Student: Which surface of the target, an FCD domain-containing protein from Actinomycetes, does this minibinder cover?

Target: MSTTLTASDERNIARILDARCALSLGVVDMVVHDLRDEQVAKLRTVAEAAVPDESALDAEMMDLSELTDVVVAFHEVLIGLAENHLLLDMLRGLRIPAAFHQVLPDVGAVDIHAAWSEGRLRIVQCLEARDRDAAAEAVRDYHADIKRRFFERHAGAAR

Starting binder: MSERRERFERIIEFLKRRFRFFFVMLSDDDDEDTRRRRRILRFILRILDALEEFVDRFGDDDSDELIKAAKFLLRILAAFVRRRRRRRQ

Here is the predicted structure of the unmutated complex.
Amino acid sequence: MSTTLTASDERNIARILDARCALSLGVVDMVVHDLRDEQVAKLRTVAEAAVPDESALDAEMMDLSELTDVVVAFHEVLIGLAENHLLLDMLRGLRIPAAFHQVLPDVGAVDIHAAWSEGRLRIVQCLEARDRDAAAEAVRDYHADIKRRFFERHAGAAR
Amino acid sequence: MSERRERFERIIEFLKRRFRFFFVMLSDDDDEDTRRRRRILRFILRILDALEEFVDRFGDDDSDELIKAAKFLLRILAAFVRRRRRRRQ
């Protein structure tokens, strides 16, 4: 039995993703030229841990719920680059609803998680280069891709 | 070049990424539990480095011993991951 999202849940997910994108863009703009190498190295480590691995899934070393936990950590480390607990509190108030995570595993192609992991690694790459405009574009692209892939699956399922 | 060797190398790399993640996400607190977990994680990462070198040297051999070692390590890592999920609640 597949999980079904309400129209209210869908609007909330889209609004949360937009708010998280705005928060991430603000942090990038605040910090990109002052990043220490250790901050970016920590972010890269977390981004790499969120890369899905077909062999690990086949060996049952990872399930998609565990992958989601690492993705949550990525965003906390990203917003944490600002070293401002109020921004972390804002991020934590913008929680992705449980319904999103429940639907995602039911539709969960490894390919979708791989594409999203590539988006996170691109954000890291731009921050390693201290390229503000590229990092901002990578953040926008990442959130747009999440919305596009999530809602394309729902549009297809509603038919 | 063995398809099994390549699979074990990918699994080892995945495990190294996961245990590096656990290591960098530990708090900076200087209590005994945090220090103990840091030591355990460093030890696990050293084991994975050694296993990677072993697979690199002998991985084309397809020996049962390599498979047994990888499966044993996977069981340990899975148990460790499940315990950490409880603590995130």

Tutor: The binder's first and third helices cover a helical stretch of the target, with its intervening loops, from Lys42 to Val77. All structures and binding effects here are computed, not measured.

Student: What happens with the binder's Arg10 to His and Leu74 to Ile?

Tutor: Arg10 grazes target Asp53 and Ser55, and Leu74 rests against target Met61. The pair is predicted to be tolerated, without displacing the starting design. His10 keeps the light contacts while Ile74 loses Met61, suggesting that contact is dispensable.

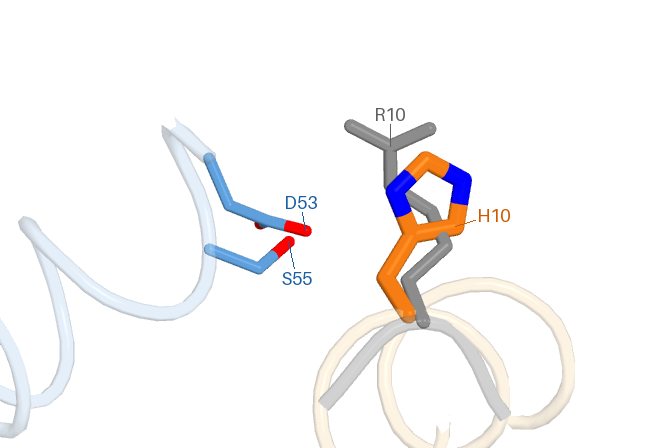
Arg10 to His near Asp53 and Ser55, with the old side chain gray, the new orange and target residues blue. Here and below, any dashes link polar atoms that lie close in one sampled model; only those that persist from model to model count as bonds in the text.

Student: And Arg17 to Tyr with Arg88 to Asn?

Tutor: Arg17 lies against target Glu48, hydrogen-bonds to its backbone and forms a salt bridge with target Asp53. Arg88 brushes target Asp69. Computed binding goes down sharply, with no reliable placement of the binder. Removing two positive charges near acidic residues may be responsible.

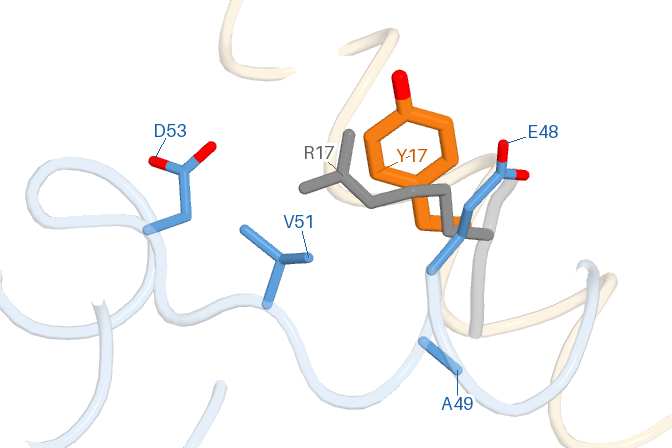
Arg17 to Tyr, overlaid on the earlier pose, near target Glu48 and Asp53.

Student: Arg20 to Asn and Phe21 to Pro?

Tutor: Arg20 skims target Thr45, while Phe21 sits on a hydrophobic target patch of Val46, Ala49, Val70 and Ala73. This mutant is predicted to destabilize the complex severely, leaving its arrangement uncertain. Proline removes the aromatic ring and probably disrupts the helix.

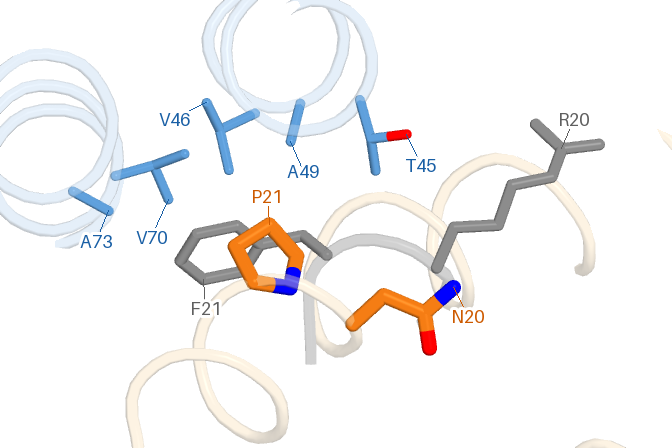
Phe21 to Pro and Arg20 to Asn near target Thr45, Val46 and Val70.

Student: How about Arg18 to Ile and Val24 to Tyr?

Tutor: Arg18 lightly touches target Ala49, Met62, Glu66 and Val70; Val24 meets target Lys42 and Thr45. The pair is predicted to be very damaging, and no convincing pose emerges. Tyrosine may crowd valine's space, though Ile18 could also be responsible.

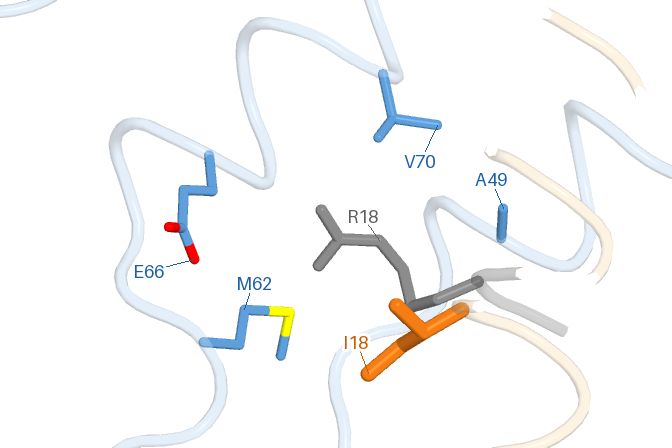
Arg18 to Ile, overlaid on the earlier pose, near target Ala49, Met62, Glu66 and Val70.

Student: Phe21 to Asp and Leu74 to Asn?

Tutor: These residues cover the hydrophobic patch and target Met61, respectively. The mutant is predicted to impair binding greatly and finds no dependable fit. Burying a carboxylate against nonpolar side chains is likely costly.

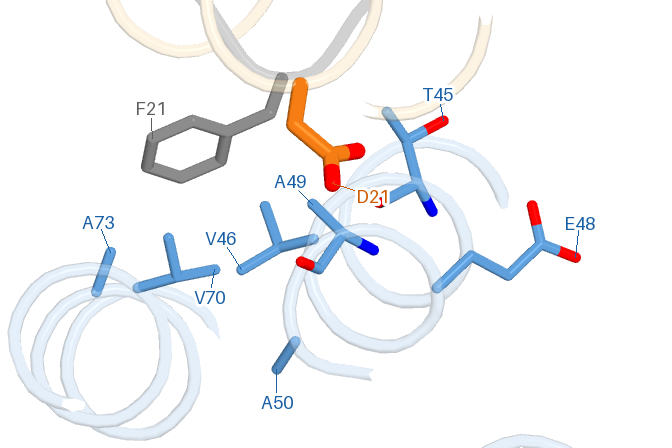
Phe21 to Asp, overlaid on the earlier pose, near target Val46, Ala49, Val70 and Ala73.

Student: What about Arg18 to Met with Phe21 to Ile?

Tutor: Arg18 borders the patch that Phe21 covers. Computed binding goes down steeply, and the binder's position is unresolved. Hydrophobicity alone may be insufficient, since isoleucine lacks the ring's broad face, but Met18 confounds that reading.

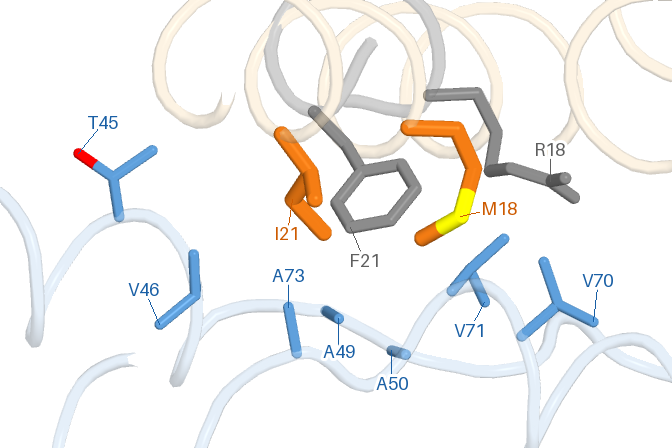
Phe21 to Ile and Arg18 to Met near target Val46, Ala49, Val70 and Ala73.

Student: Arg7 to His, Ile11 to Glu, Phe21 to Asp and Val81 to Tyr?

Tutor: Besides Phe21 on its patch, Arg7 grazes target Ser55, Ile11 contacts target Met61 and Val81 contacts target Glu66. The set is predicted to be highly damaging, with no trustworthy pose. Two acids replacing hydrophobic contacts are plausible causes.

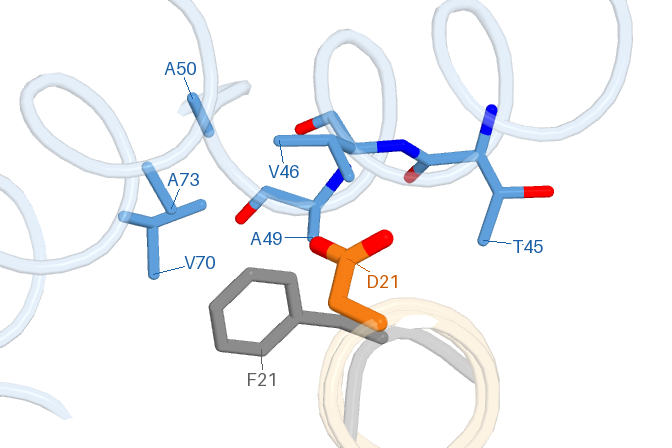
Phe21 to Asp, overlaid on the earlier pose, near target Val46, Ala49 and Val70.

Student: Arg10 to Glu and Arg88 to Phe?

Tutor: Arg10 just reaches target Asp53 and Ser55, and Arg88 target Asp69. The pair is predicted to impair binding. Glu10 hydrogen-bonds to Ser55, while Phe88 makes no lasting contact. Less favorable charge beside the aspartates may outweigh the new bond.

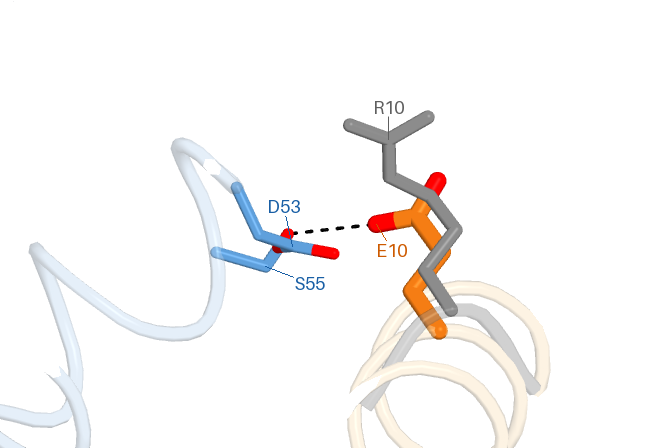
Arg10 to Glu near target Asp53 and Ser55.

Student: Arg18 to Gln and Arg82 to Lys?

Tutor: Arg18 has only glancing contacts, including target Ala49, and Arg82 has no steady ones. Computed binding goes up, making this the running best. Gln18 hydrogen-bonds to Ala49's backbone, Lys82 stays clear, and Arg17 loses its bond to target Glu48's backbone. A neutral amide may suit this partly nonpolar edge, though neither substitution appears alone.

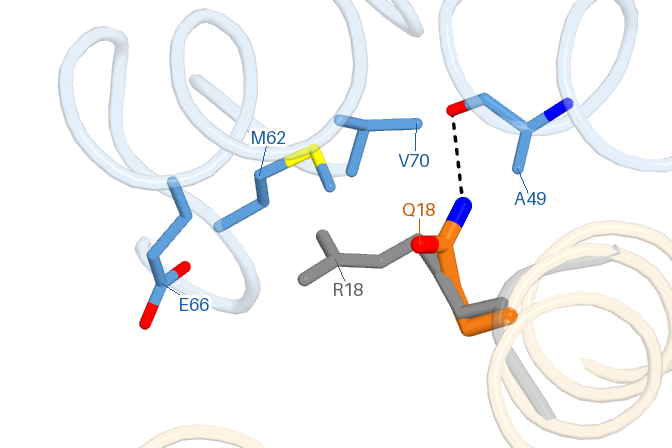
Arg18 to Gln near target Ala49, Met62, Glu66 and Val70.

Student: On that design, the binder's Leu66 to Glu and Arg83 to Ile?

Tutor: Neither residue consistently touches the target. The pair is predicted to stabilize the complex and becomes the running best. The replacements make no steady contact either, but the binder shifts. Its Ile11 gains target Ser55 and Ala56, and its Arg75 hydrogen-bonds to target Ala59's backbone. Its Phe14 leaves target Met61, Val81 leaves target Glu66, and Arg85 loses a salt bridge to target Asp63. The effect seems indirect.

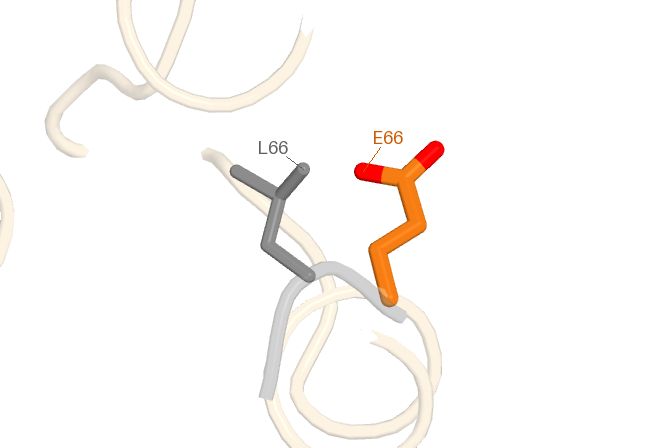
Leu66 to Glu, with the old binder overlaid on the new pose and no target residue close enough to draw.

Student: Arg10 to His, Arg20 to His, Arg75 to His and Lys82 to Arg?

Tutor: Arg10 grazes target Asp53 and Ser55, and Arg20 target Thr45. Arg75 contacts target Ala59 and Met61, and Lys82 now lies against target Glu66. Computed binding barely changes, so the running best stands. His75 keeps Met61 but loses the Ala59 bond, and Ile11 loses target Ala56. Arg82 bonds to target Glu60's backbone, and Arg82 and Arg88 form salt bridges with target Glu66 and Asp69, respectively. Gains and losses may cancel.

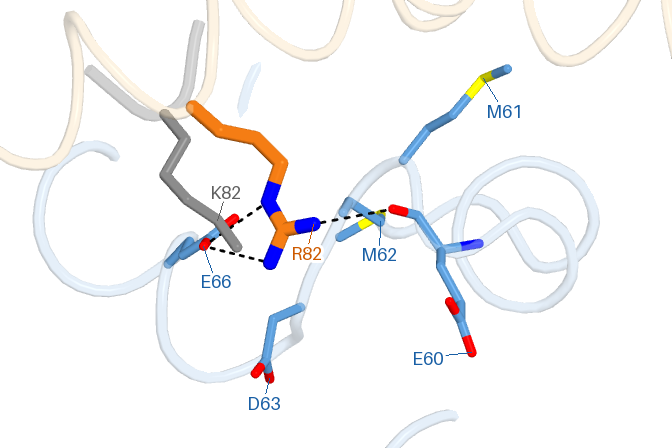
Lys82 to Arg near target Glu60, Asp63 and Glu66.

Student: Phe21 to Tyr, Ser63 to Ala, Lys71 to Tyr and Arg86 to Ala?

Tutor: Phe21 covers the hydrophobic patch, Lys71 brushes target Met61, and the others lack steady contacts. This mutant is predicted to improve binding and becomes the running best. Tyr21 retains all four patch contacts, Tyr71 settles against Met61, and both alanines stay clear. Aromatic packing on methionine may help, but the credit cannot be divided.

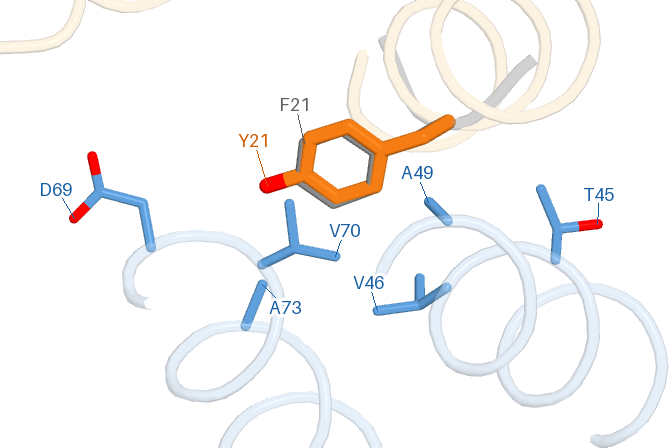
Phe21 to Tyr near target Val46, Ala49, Val70 and Ala73.

Student: Ile11 to Leu, Arg17 to Gln, Met25 to Leu and Arg75 to Ser?

Tutor: On the target, Ile11 contacts Ser55 and Ala56, Arg17 contacts Glu48, and Arg75 contacts Met61, while Met25 skims Lys42, Val46, Ala73 and Val77. The set is predicted to destabilize the complex badly, with no credible pose. Losing both arginines may cost packing and charge attraction.

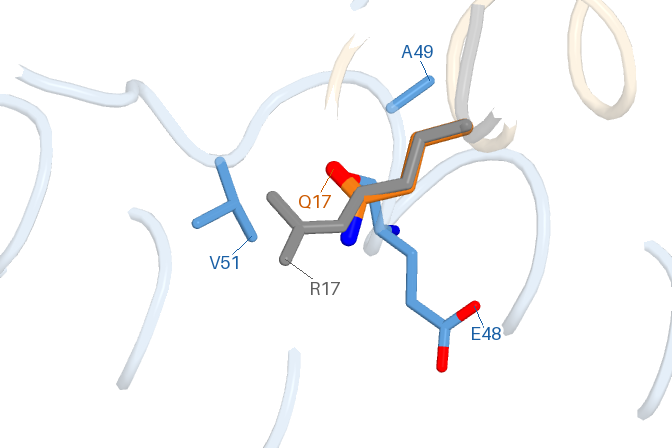
Arg17 to Gln, overlaid on the earlier pose, near target Glu48, Ala49 and Val51.

Student: Phe14 to Gln, Arg17 to Phe, Tyr21 to Gln and Lys82 to Phe?

Tutor: Phe14 rests on target Asp53, Ala56 and Met62, Tyr21 on the patch, Arg17 on target Glu48 and Lys82 on target Glu66. Computed binding goes down drastically, and the fit becomes uncertain. Polar groups on nonpolar surfaces and rings beside acids probably make a poor match.

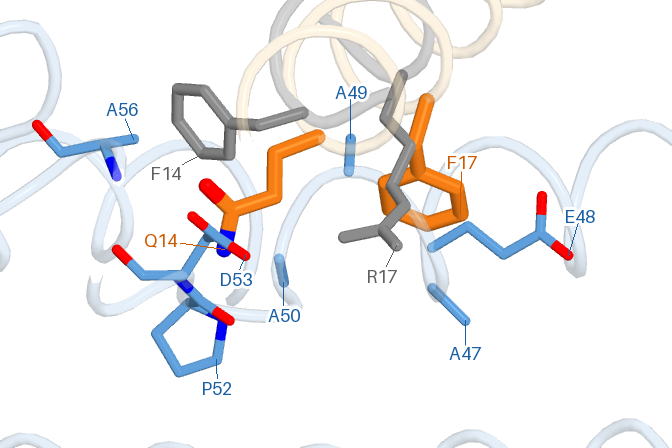
Phe14 to Gln and Arg17 to Phe, overlaid on the earlier pose, near target Glu48, Asp53 and Ala56.

Student: The binder's Glu13 to Asn and Asp56 to Lys?

Tutor: Neither has a steady target contact. The pair is predicted to be tolerated, leaving the running best in place. The replacements also stay clear, which may explain it, although Lys82 gains target Met62 and Arg10 loses target Asp53.

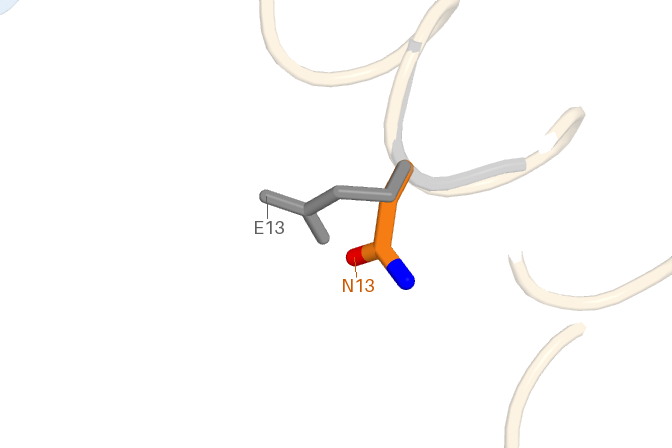
Glu13 to Asn, with no target residue close enough to draw.

Student: Phe22 to Ser and Arg75 to Lys?

Tutor: Phe22 makes no regular target contact, and Arg75 lies against target Met61. The mutant is predicted to impair binding. Lys75 keeps Met61 and bonds to target Ala59's backbone, while Ser22 stays clear, so the contacts don't explain the loss. Phe22 might support the binder's own fold.

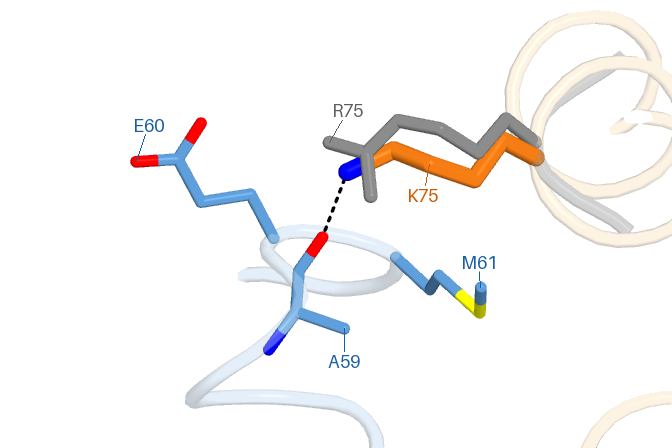
Arg75 to Lys near target Ala59, Glu60 and Met61.

Student: Which design is best overall?

Tutor: The one carrying Arg18 to Gln, Phe21 to Tyr, Ser63 to Ala, Leu66 to Glu, Lys71 to Tyr, Arg82 to Lys, Arg83 to Ile and Arg86 to Ala. Its predicted binding is far better than the start's, with a confidently modelled interface.

Final binder: MSERRERFERIIEFLKRQFRYFFVMLSDDDDEDTRRRRRILRFILRILDALEEFVDRFGDDDADEEIKAAYFLLRILAAFVKIRRARRQ

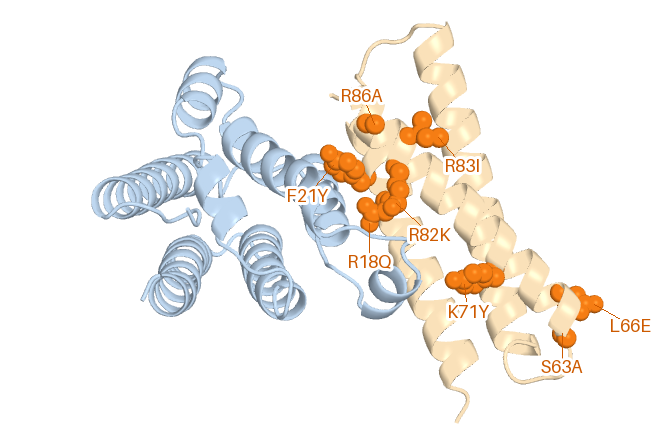
The final complex, target pale blue and binder pale orange, with side chains that differ from the start as orange spheres.

Student: What does this target want from a binder?

Tutor: The predictions favor an aromatic ring at binder position 21 over target Val46, Ala49, Val70 and Ala73, with compact Val24 against target Lys42 and Thr45. Binder Ile11 and Phe14 supply hydrophobic packing around target Ala56, while Tyr71, Leu74, Arg75 and Ala78 surround target Met61. Polar binder residues complete the interface: Gln18 bonds to target Ala49's backbone, Arg10 to target Ser55 and Gln89 to target Asp69, while Arg17 and Lys82 lie against target Glu48 and Glu66.

Because the substitutions come in groups, the cautions are inferences. The predictions disfavor nonaromatic residues at binder position 21, replacing Arg17, extra bulk at 24, and acids at 10 or 11.